Side-chain swaps in a minibinder for a carboxyltransferase domain-containing protein

The target is a carboxyltransferase domain-containing protein from Hyphomicrobiales.

Target sequence: MTSIGGMTAERPLVAPLGDSALVVRFAERLDPAANVAALALNAQLADDPIPGVVEVVPSLVSVLVRYDPGATNINRLSGEIALRLSGAMPADPTHHMVTVRFGGLDGPDLAEVAAQLGLTPDGFIAAHCAGPLRLLATGFAPGFVYCGFHPEALVVPRRQDVRPLVPKGSVLFAAGQTAIAATDIPTGWHVVGRTEFANFDPGRMPPTLLAAGDLVQFEALA

Starting binder sequence: SEIFTKLEMEDLLINVSELFNRKVYKLFEELPTGGNYDRVYKKYLELAQRHREEAREIVERSEAAGREGQVLANIDAVKERLKEEFAKFR

In silico complex, binder last:
């Protein structure tokens, strides 16, 4: 189902970014179908590369494409992308289990979030872990990942205040998403738990374990 | 339009930070296994945070002027600084 008069998976906006990149935008708001379209285009460009493209990065509702301006241009790339949209399919996901210590010192905001949603802490944990979430995008900080989307009943806004530092492994919750920090970071998201799962390890090949498009099942540590 | 929505800005910053992170992941892949890279790792974390702050400033400052592409040049400059730091650990 497509929006009337707006961007869709079939009618994205292509906008220049400087003279050597472009952004393909699928929505003006957070939208599961737009994220799937971004992941599908990313997979399609990996599977059937366009000459002159040097790097492709998906995000929540867009794809950034870097190119060699000596080999191609935005007009040609726009046409090549358009040809690939109708056949684009997301890659088959890899499945991951992430165990979380919810609440307490590890999740200082959990009780407040649960109360805001009209849930007990255990009710929130059960709802949070009820099914797998899609890894929507990677970015922000090294190894940081965005997972979603939770059902509308679990949507809360960001905190008013920003914590200047939450530790590596913090499990963050806001705007229908769960994020996992792989490093110490500042955040305005609610901290609901902490995991020993380490997405980023500089000594590993490859250094990260999770990829956009994967499925993540959260599980509470007893 | 010439002005980013809040989502467009956040989504672009996710893209740009991931481009930066990917360049650094490649540098780590080139290091010998079994070494102690704590200093390089800590430097990377400092530069990653600075890159995020600078990229946000560029995108926010540039949106009315159409100069947001400068964020890509910033990535290249930071990459060169990181190569210099990595060279100290050969």
């Amino acid at each position: 189902m497509t929006s009337i008069g707006g961007m869709t998976a079939e009618r994205p906006l292509v906008a220049p970014l400087g003279d050597s990149a472009l952004v393909v935008r699928f929505a003006e708001r957070l939208d599961p179908a737009a994220n799937v379209a971004a992941l599908a285009l990313n997979a399609q460009l990996a599977d059937d590369p366009i000459p002159g493209v040097v790097e492709v990065v998906p995000s929540l509702v867009s794809v950034l494409v870097r190119y060699d301006p000596g080999a191609t241009n935005i007009n040609r790339l726009s046409g090549e992308i358009a040809l690939r949209l109708s056949g684009a399919m997301p890659a088959d996901p890899t499945h991951h289990m992430v165990t979380v210590r919810f609440g307490g010192l590890d999740g200082p905001d959990l009780a407040e979030v649960a109360a805001q949603l009209g849930l007990t802490p255990d009710g929130f944990i059960a709802a949070h872990c009820a099914g797998p979430l899609r890894l929507l995008a990677t970015g922000f900080a090294p190894g940081f990942v965005y997972c979603g989307f939770h059902p509308e009943a679990l949507v809360v806004p960001r905190r008013q205040d920003v914590r200047p530092l939450v530790p590596k492994g913090s499990v963050l919750f806001a705007a229908g998403q769960t994020a996992i920090a792989a490093t110490d970071i500042p955040t305005g998201w609610h901290v609901v738990g902490r995991t020993e799962f380490a997405n980023f390890d500089p000594g590993r090949m490859p250094p990260t374990l999770l990829a956009a498009g994967d499925l993540v099942q959260f599980e509470a540590l007893a | 339009s010439e002005i980013f929505t809040k989502l467009e800005m956040e989504d672009l910053l996710i893209n740009v930070s991931e481009l930066f992170n990917r360049k650094v992941y490649k540098l780590f892949e080139e290091l010998p296994t079994g070494g102690n890279y704590d200093r390089v790792y800590k430097k990377y974390l400092e530069l990653a945070q600075r890159h995020r702050e600078e990229a946000r400033e560029i995108v926010e400052r540039s949106e009315a002027a159409g100069r947001e592409g400068q964020v890509l040049a910033n990535i290249d400059a930071v990459k060169e600084r990181l190569k210099e730091e990595f060279a100290k650990f050969r």

Every structure and every effect on binding described here is a computed prediction, not a measurement.

Step 1. The starting binder is the first incumbent, the design to beat. Its Leu12 rests against the target's Leu17. If we make L12Q, do we lose affinity?

Result: Yes, predicted affinity falls. Gln12 only grazes the target's Leu17 and Arg25. A polar amide is probably a poorer partner for leucine than another leucine is.

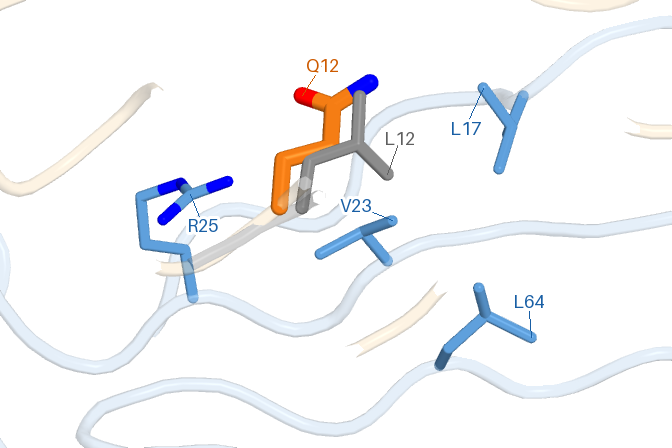
L12Q beside the target's Leu17, Val23, Arg25 and Leu64, with the old side chain gray, the new one orange and target residues blue. Here and below, any dashes link polar atoms that lie close in one sampled model; a bond that most other predictions lack is treated as absent in the text.

Step 2. The binder's Glu18 lies against the target's Val57, Thr138 and Gly139, hydrogen bonding to Thr138 and the Gly139 backbone. Binder Phe28 touches target Pro202. Should we expect E18I with F28L to leave binding intact, or change it?

Result: Change it, much for the worse, by prediction. Ile18 still meets Val57 and Thr138 but cannot make the hydrogen bonds, while Leu28 touches Phe200 and Pro202. The lost bonds are the likelier cause, though this pairing cannot separate the swaps.

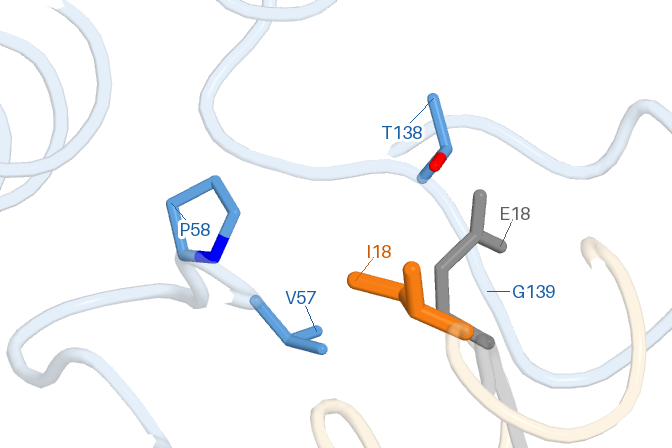
E18I with the target's Val57, Pro58, Thr138 and Gly139.

Step 3. The binder's Asn15 hydrogen bonds to the target's Ser62 and touches Leu64, and binder Tyr41 leans on target Phe200 and Pro202. Is binding impaired by N15Q with Y41L?

Result: No, it is predicted to be preserved, and the incumbent stays. Gln15 keeps the Ser62 bond and reaches the backbones of Val57 and Ser62, while Leu41 retains only Phe200. Either both swaps are tolerated or their effects cancel.

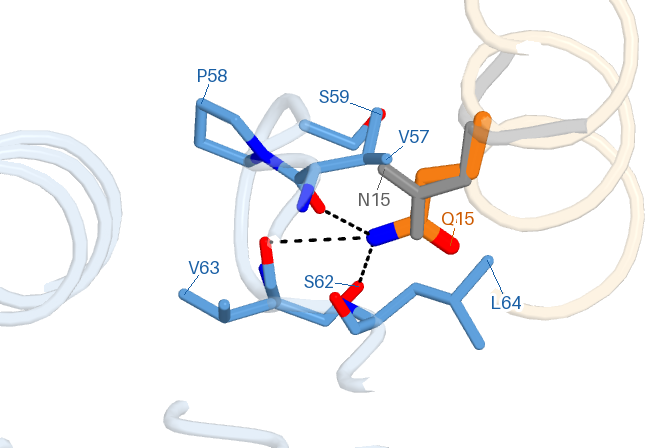
N15Q with the target's Val57, Ser59, Ser62 and Leu64.

Step 4. The binder's Tyr25 hydrogen bonds to the target's Gly143 backbone and nestles against Phe200, Pro207 and Thr208. Binder Arg52 touches target Phe140 and Ala141. Where does the variant with Y25V and R52M land relative to the incumbent?

Result: Below it in predicted binding. Val25 keeps Phe200 and Pro207 but loses Thr208 and the hydrogen bond, and Met52 just brushes Phe140. Valine seems too short for the tyrosine's job, although either swap could be responsible.

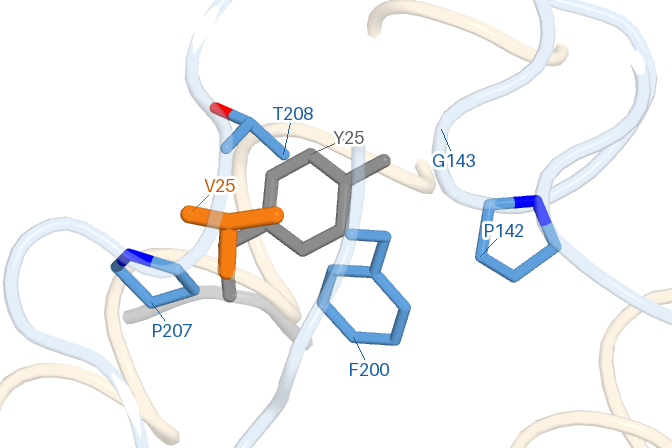
Y25V with the target's Gly143, Phe200, Pro207 and Thr208.

Step 5. The binder's Gly69, in its third helix, makes only faint contact with the target's Leu17 and Gly18. What is the verdict on G69F?

Result: Neutral in the prediction, so it is not kept. Phe69 settles against Leu17, but the added nonpolar contact brings no evident benefit.

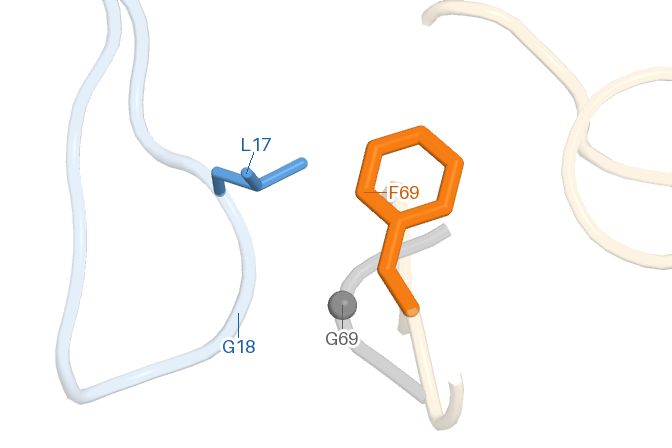
G69F with the target's Leu17 and Gly18.

Step 6. Back to the binder's Glu18, which hydrogen bonds to the target's Thr138 and Gly139. What is the expected effect of E18L alone?

Result: It is expected to diminish binding greatly. The binder can no longer be placed reliably on the target, so there are no new contacts to read. Leucine, like isoleucine, has no polar side-chain atoms, which suggests that the glutamate's hydrogen bonds help fix the helix in place.

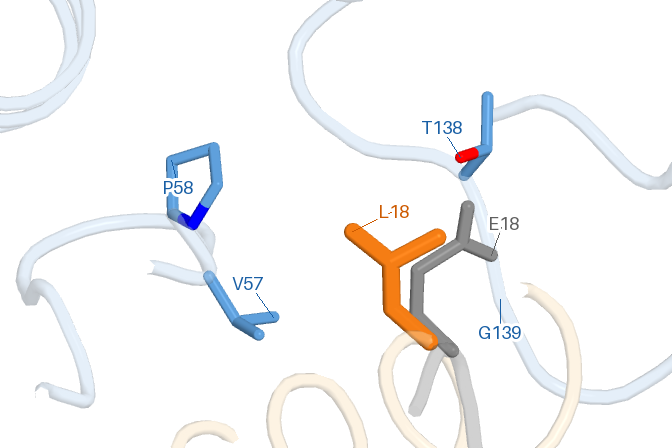
E18L with the target's Val57, Pro58, Thr138 and Gly139.

Step 7. The binder's Tyr25 reaches the target's Gly143 and the patch around Phe200, while binder Arg52 lies by target Phe140 and Ala141. If we make Y25V with R52W, do we lose affinity?

Result: Yes, modelled affinity drops. Val25 holds only Pro207, and Trp52 rests on Phe140. Y25V has now lost ground with two different partners, which points toward the missing tyrosine without proving it.

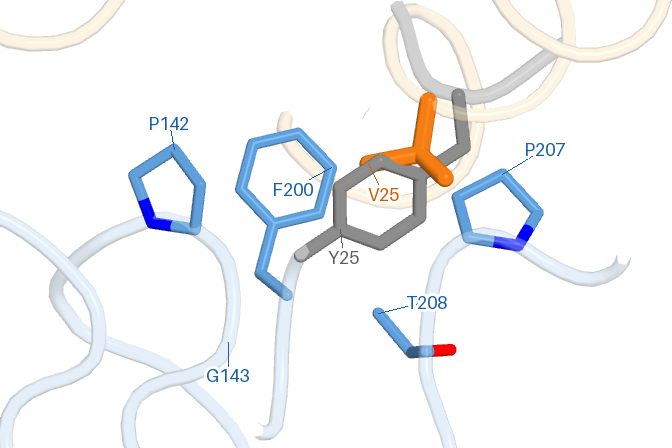
Y25V with the target's Pro142, Gly143, Phe200, Pro207 and Thr208.

Step 8. The binder's Glu18 offers a carboxylate to the target's Thr138 and Gly139. Should we expect E18K to leave binding intact, or change it?

Result: Change it, with a large predicted loss. Again no dependable bound arrangement emerges. Lysine is polar, but its amine donates hydrogen bonds and cannot accept them. All the replacements tried here fit a site that needs an acceptor.

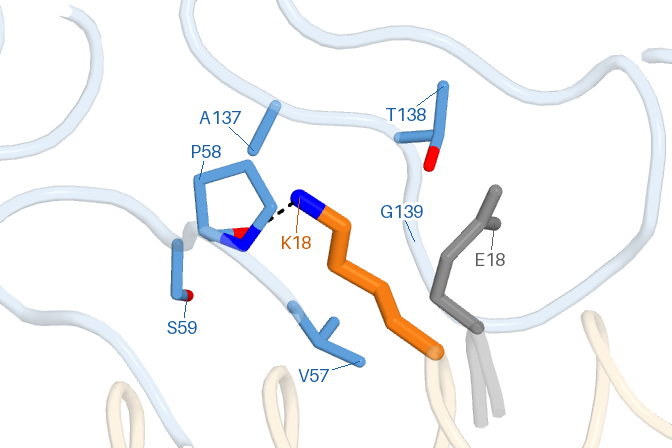
E18K with the target's Val57, Ser59, Thr138 and Gly139.

Step 9. The binder's Asn15 sits by the target's Ser62 and Leu64. Is binding impaired by N15Y?

Result: Yes, the prediction has it impaired. Tyr15 still bonds to Ser62 and spreads over Val23, Val57, Ser59, Val63 and Leu64. However, the binder's nearby Asp11 loses hydrogen bonds to the backbones of target Ser59 and Val61. The ring probably crowds a site that can accommodate a slimmer glutamine.

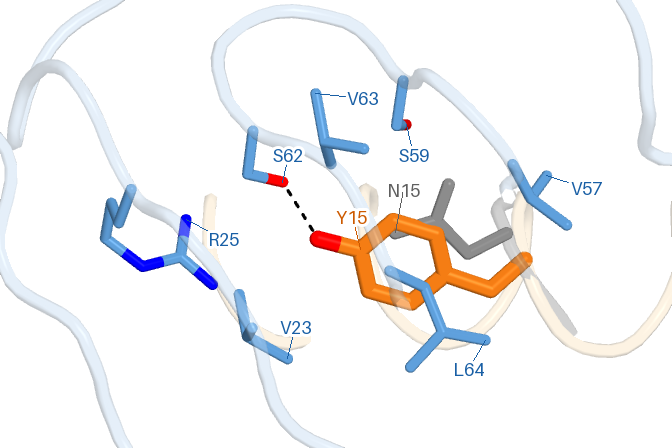
N15Y with the target's Val23, Val57, Ser59, Ser62 and Leu64.

Step 10. The binder's Ile14 touches the target's Leu60 and Tyr146, and binder Asn15 bonds to target Ser62. Where does the variant with I14W and N15F land relative to the incumbent?

Result: Far below it, as modelled. Trp14 loses Tyr146, and Phe15 covers much the same surface as Tyr15 but without the hydrogen bond. The binder shifts, pulling its Leu7 off the target's Arg29 and Val61. Together the rings appear too bulky for the helix to seat as before.

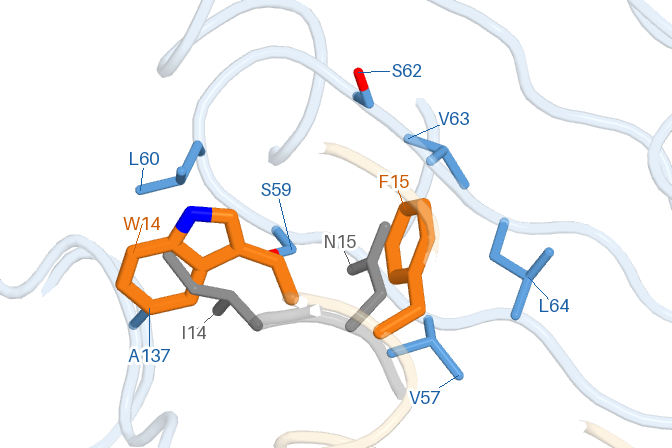
I14W and N15F with the target's Val57, Ser59, Leu60, Ser62 and Leu64.

Step 11. The binder's Phe4 has no lasting contact with the target, while binder Tyr41 touches target Phe200 and Pro202. What is the verdict on F4L with Y41L?

Result: Beneficial by prediction, and this variant becomes the incumbent. Leu4 skims the target's Arg25, Leu41 keeps Phe200, and the binder's Tyr37 now meets target Pro202 and Gly203. Binder Glu8 loses its salt bridge to Arg25. These contacts do not clearly explain the gain, and neither swap is tested alone.

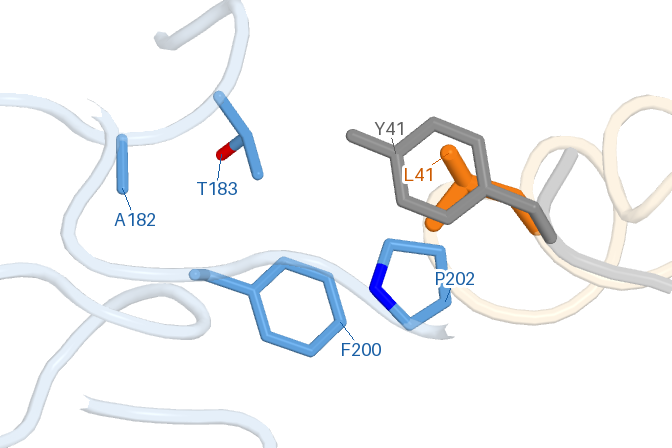
Y41L with the target's Ala182, Thr183, Phe200 and Pro202.

Step 12. In the new incumbent, binder Lys23 forms a salt bridge with the target's Glu55 but also sits near the like-charged Arg66. What effect on binding is expected from K23L?

Result: Essentially none is expected, and Lys23 stays. Leu23 makes no consistent contact with the target. Removing an attraction and a repulsion together may leave the balance unchanged.

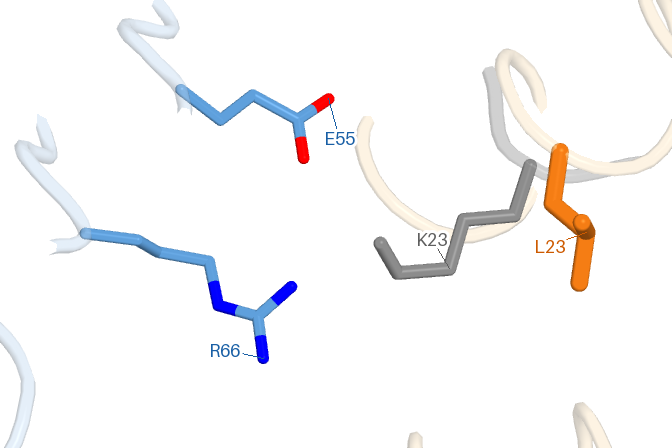
K23L with the target's Glu55 and Arg66.

Step 13. The binder's Tyr25 bonds to the target's Gly143 backbone, and binder Tyr37 touches target Pro202 and Gly203. If we make Y25I with Y37M, do we lose affinity?

Result: Yes, computed affinity falls. Ile25 touches Phe200 and Pro207 but misses Gly143 and Thr208, and Met37 keeps only Pro202. Every variant lacking Tyr25 has done worse, suggesting that its reach and hydroxyl matter, though each carries a second swap.

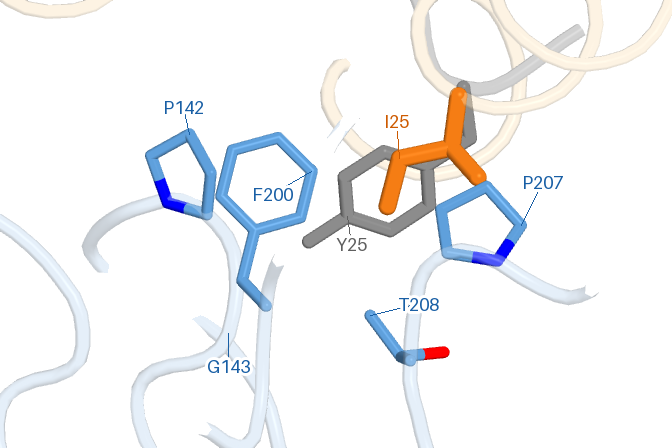
Y25I with the target's Gly143, Phe200, Pro207 and Thr208.

Step 14. The binder's Glu8 lies along the target's Arg25, close to the like-charged Glu28. Should we expect E8Y to leave binding intact, or change it?

Result: Leave it intact, according to the prediction, so the incumbent stands. Tyr8 also lies along Arg25, and the repulsion is gone. This position apparently does not need a charge.

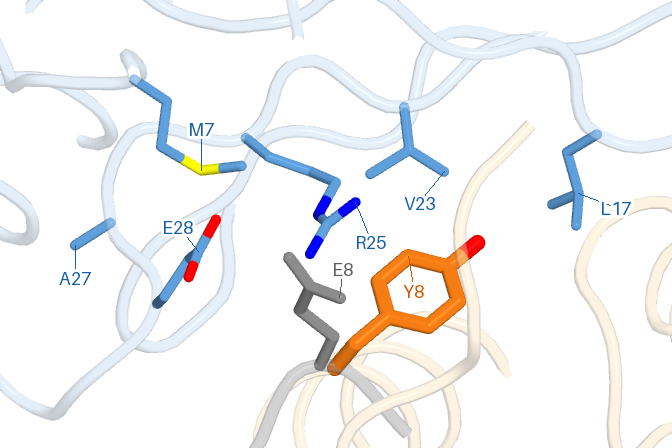
E8Y with the target's Leu17, Arg25 and Glu28.

Step 15. The binder's Asp11 hydrogen bonds to the target's Ser59 and Ser62 and to the backbone of Leu60, Val61 and Ser62. Binder Arg52 touches target Phe140 and Ala141. Is binding impaired by D11Y with R52Q?

Result: Yes, severely impaired in the prediction. Tyr11 touches Arg29, Leu30, Leu60 and Val61 and bonds to the Leu30 backbone, but the aspartate's network is gone, as is binder Asn15's bond to Ser62. Gln52 bonds to the Phe140 backbone. D11Y is the likelier cause, since a ring cannot mimic a compact carboxylate cupped by backbone amides.

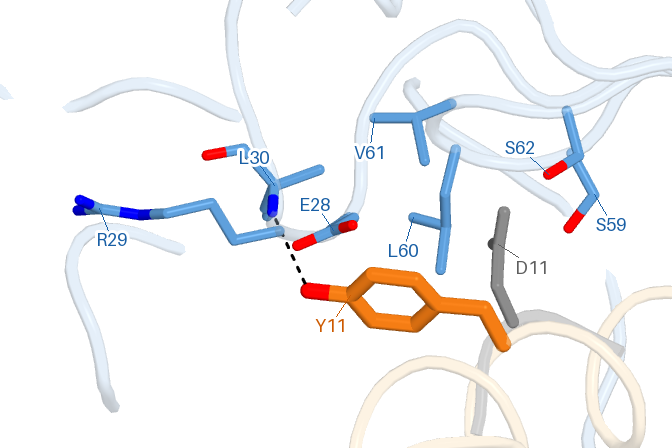
D11Y with the target's Leu30, Ser59, Leu60, Val61 and Ser62.

Step 16. The binder's Arg52 still rests on the target's Phe140 and Ala141. Where does the R52E variant land relative to the incumbent?

Result: Above it in predicted binding, and the swap is carried forward. Glu52 has no persistent target contact, while the binder's Glu10 gains a salt bridge to target Arg158 and binder Tyr25 gains target Pro142. The benefit seems indirect, perhaps through charge or a changed fit. Arg52's contacts look dispensable, which strengthens the case that positions 25 and 11 caused the losses in steps 4, 7 and 15.

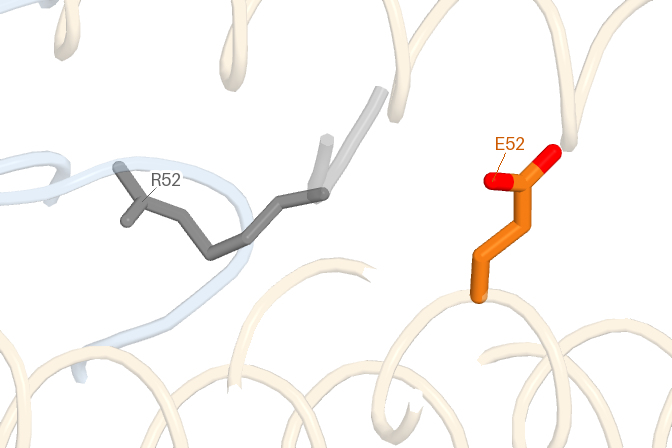
R52E, with the old binder laid onto the new pose and no target residue near enough to draw.

Step 17. The binder's Pro32, in its first helix, makes no regular contact with the target. What is the verdict on P32L?

Result: Beneficial, as predicted binding improves, and the swap is kept. Leu32 meets the target's Gly203 and Met205, and the binder's Thr33 also reaches Met205. Leucine probably extends the nonpolar contact along this loop, and it may suit the helix better than proline does.

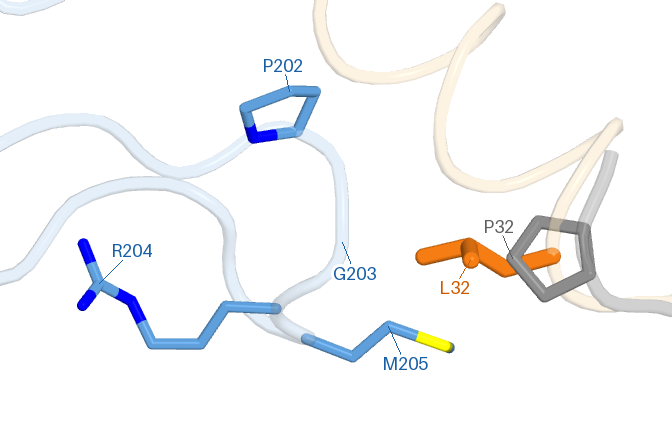
P32L with the target's Pro202, Gly203, Arg204 and Met205.

The best design carries F4L, P32L, Y41L and R52E. It is predicted to bind far better than the starting binder, with a confidently modelled interface.

Final binder sequence: SEILTKLEMEDLLINVSELFNRKVYKLFEELLTGGNYDRVLKKYLELAQRHEEEAREIVERSEAAGREGQVLANIDAVKERLKEEFAKFR

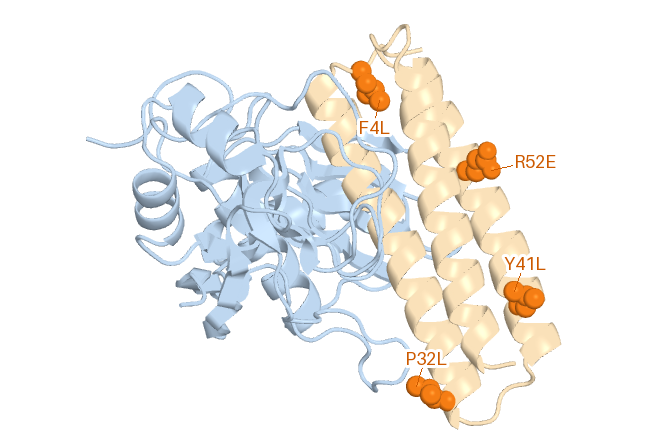
The whole final complex, with the target pale blue, the binder pale orange and the side chains that differ from the start as orange spheres.

The predictions favor a binder whose first helix carries the interface through precisely placed hydrogen bond acceptors: Asp11 for the target's Ser59 to Ser62 loop, and Glu18 for its Thr138 and Gly139. Between them, they favor an amide at binder position 15 to meet target Ser62, with the modestly sized Ile14 beside it. Binder Tyr25 appears to supply both a bond to the target's Gly143 backbone and a ring for the surface around Phe200 and Pro207. Leucine is favored at binder position 12, against target Leu17, and at position 32, against target Met205.

Binder positions 8, 23 and 69 tolerate the swaps tried. Glutamate is favored over arginine at 52, and leucines at 4 and 41 are favored as a pair. In the final model, the binder's third helix rather than its second flanks the target's Phe140 to Pro142, so those supporting contacts look less fixed.

The predictions argue against nonpolar or positive side chains at binder position 18, aromatic rings at 15 and probably 11, a polar residue at 12, and probably shorter aliphatic residues at 25. On this target, extra contact surface does not appear to repay the loss of well-placed hydrogen bonds.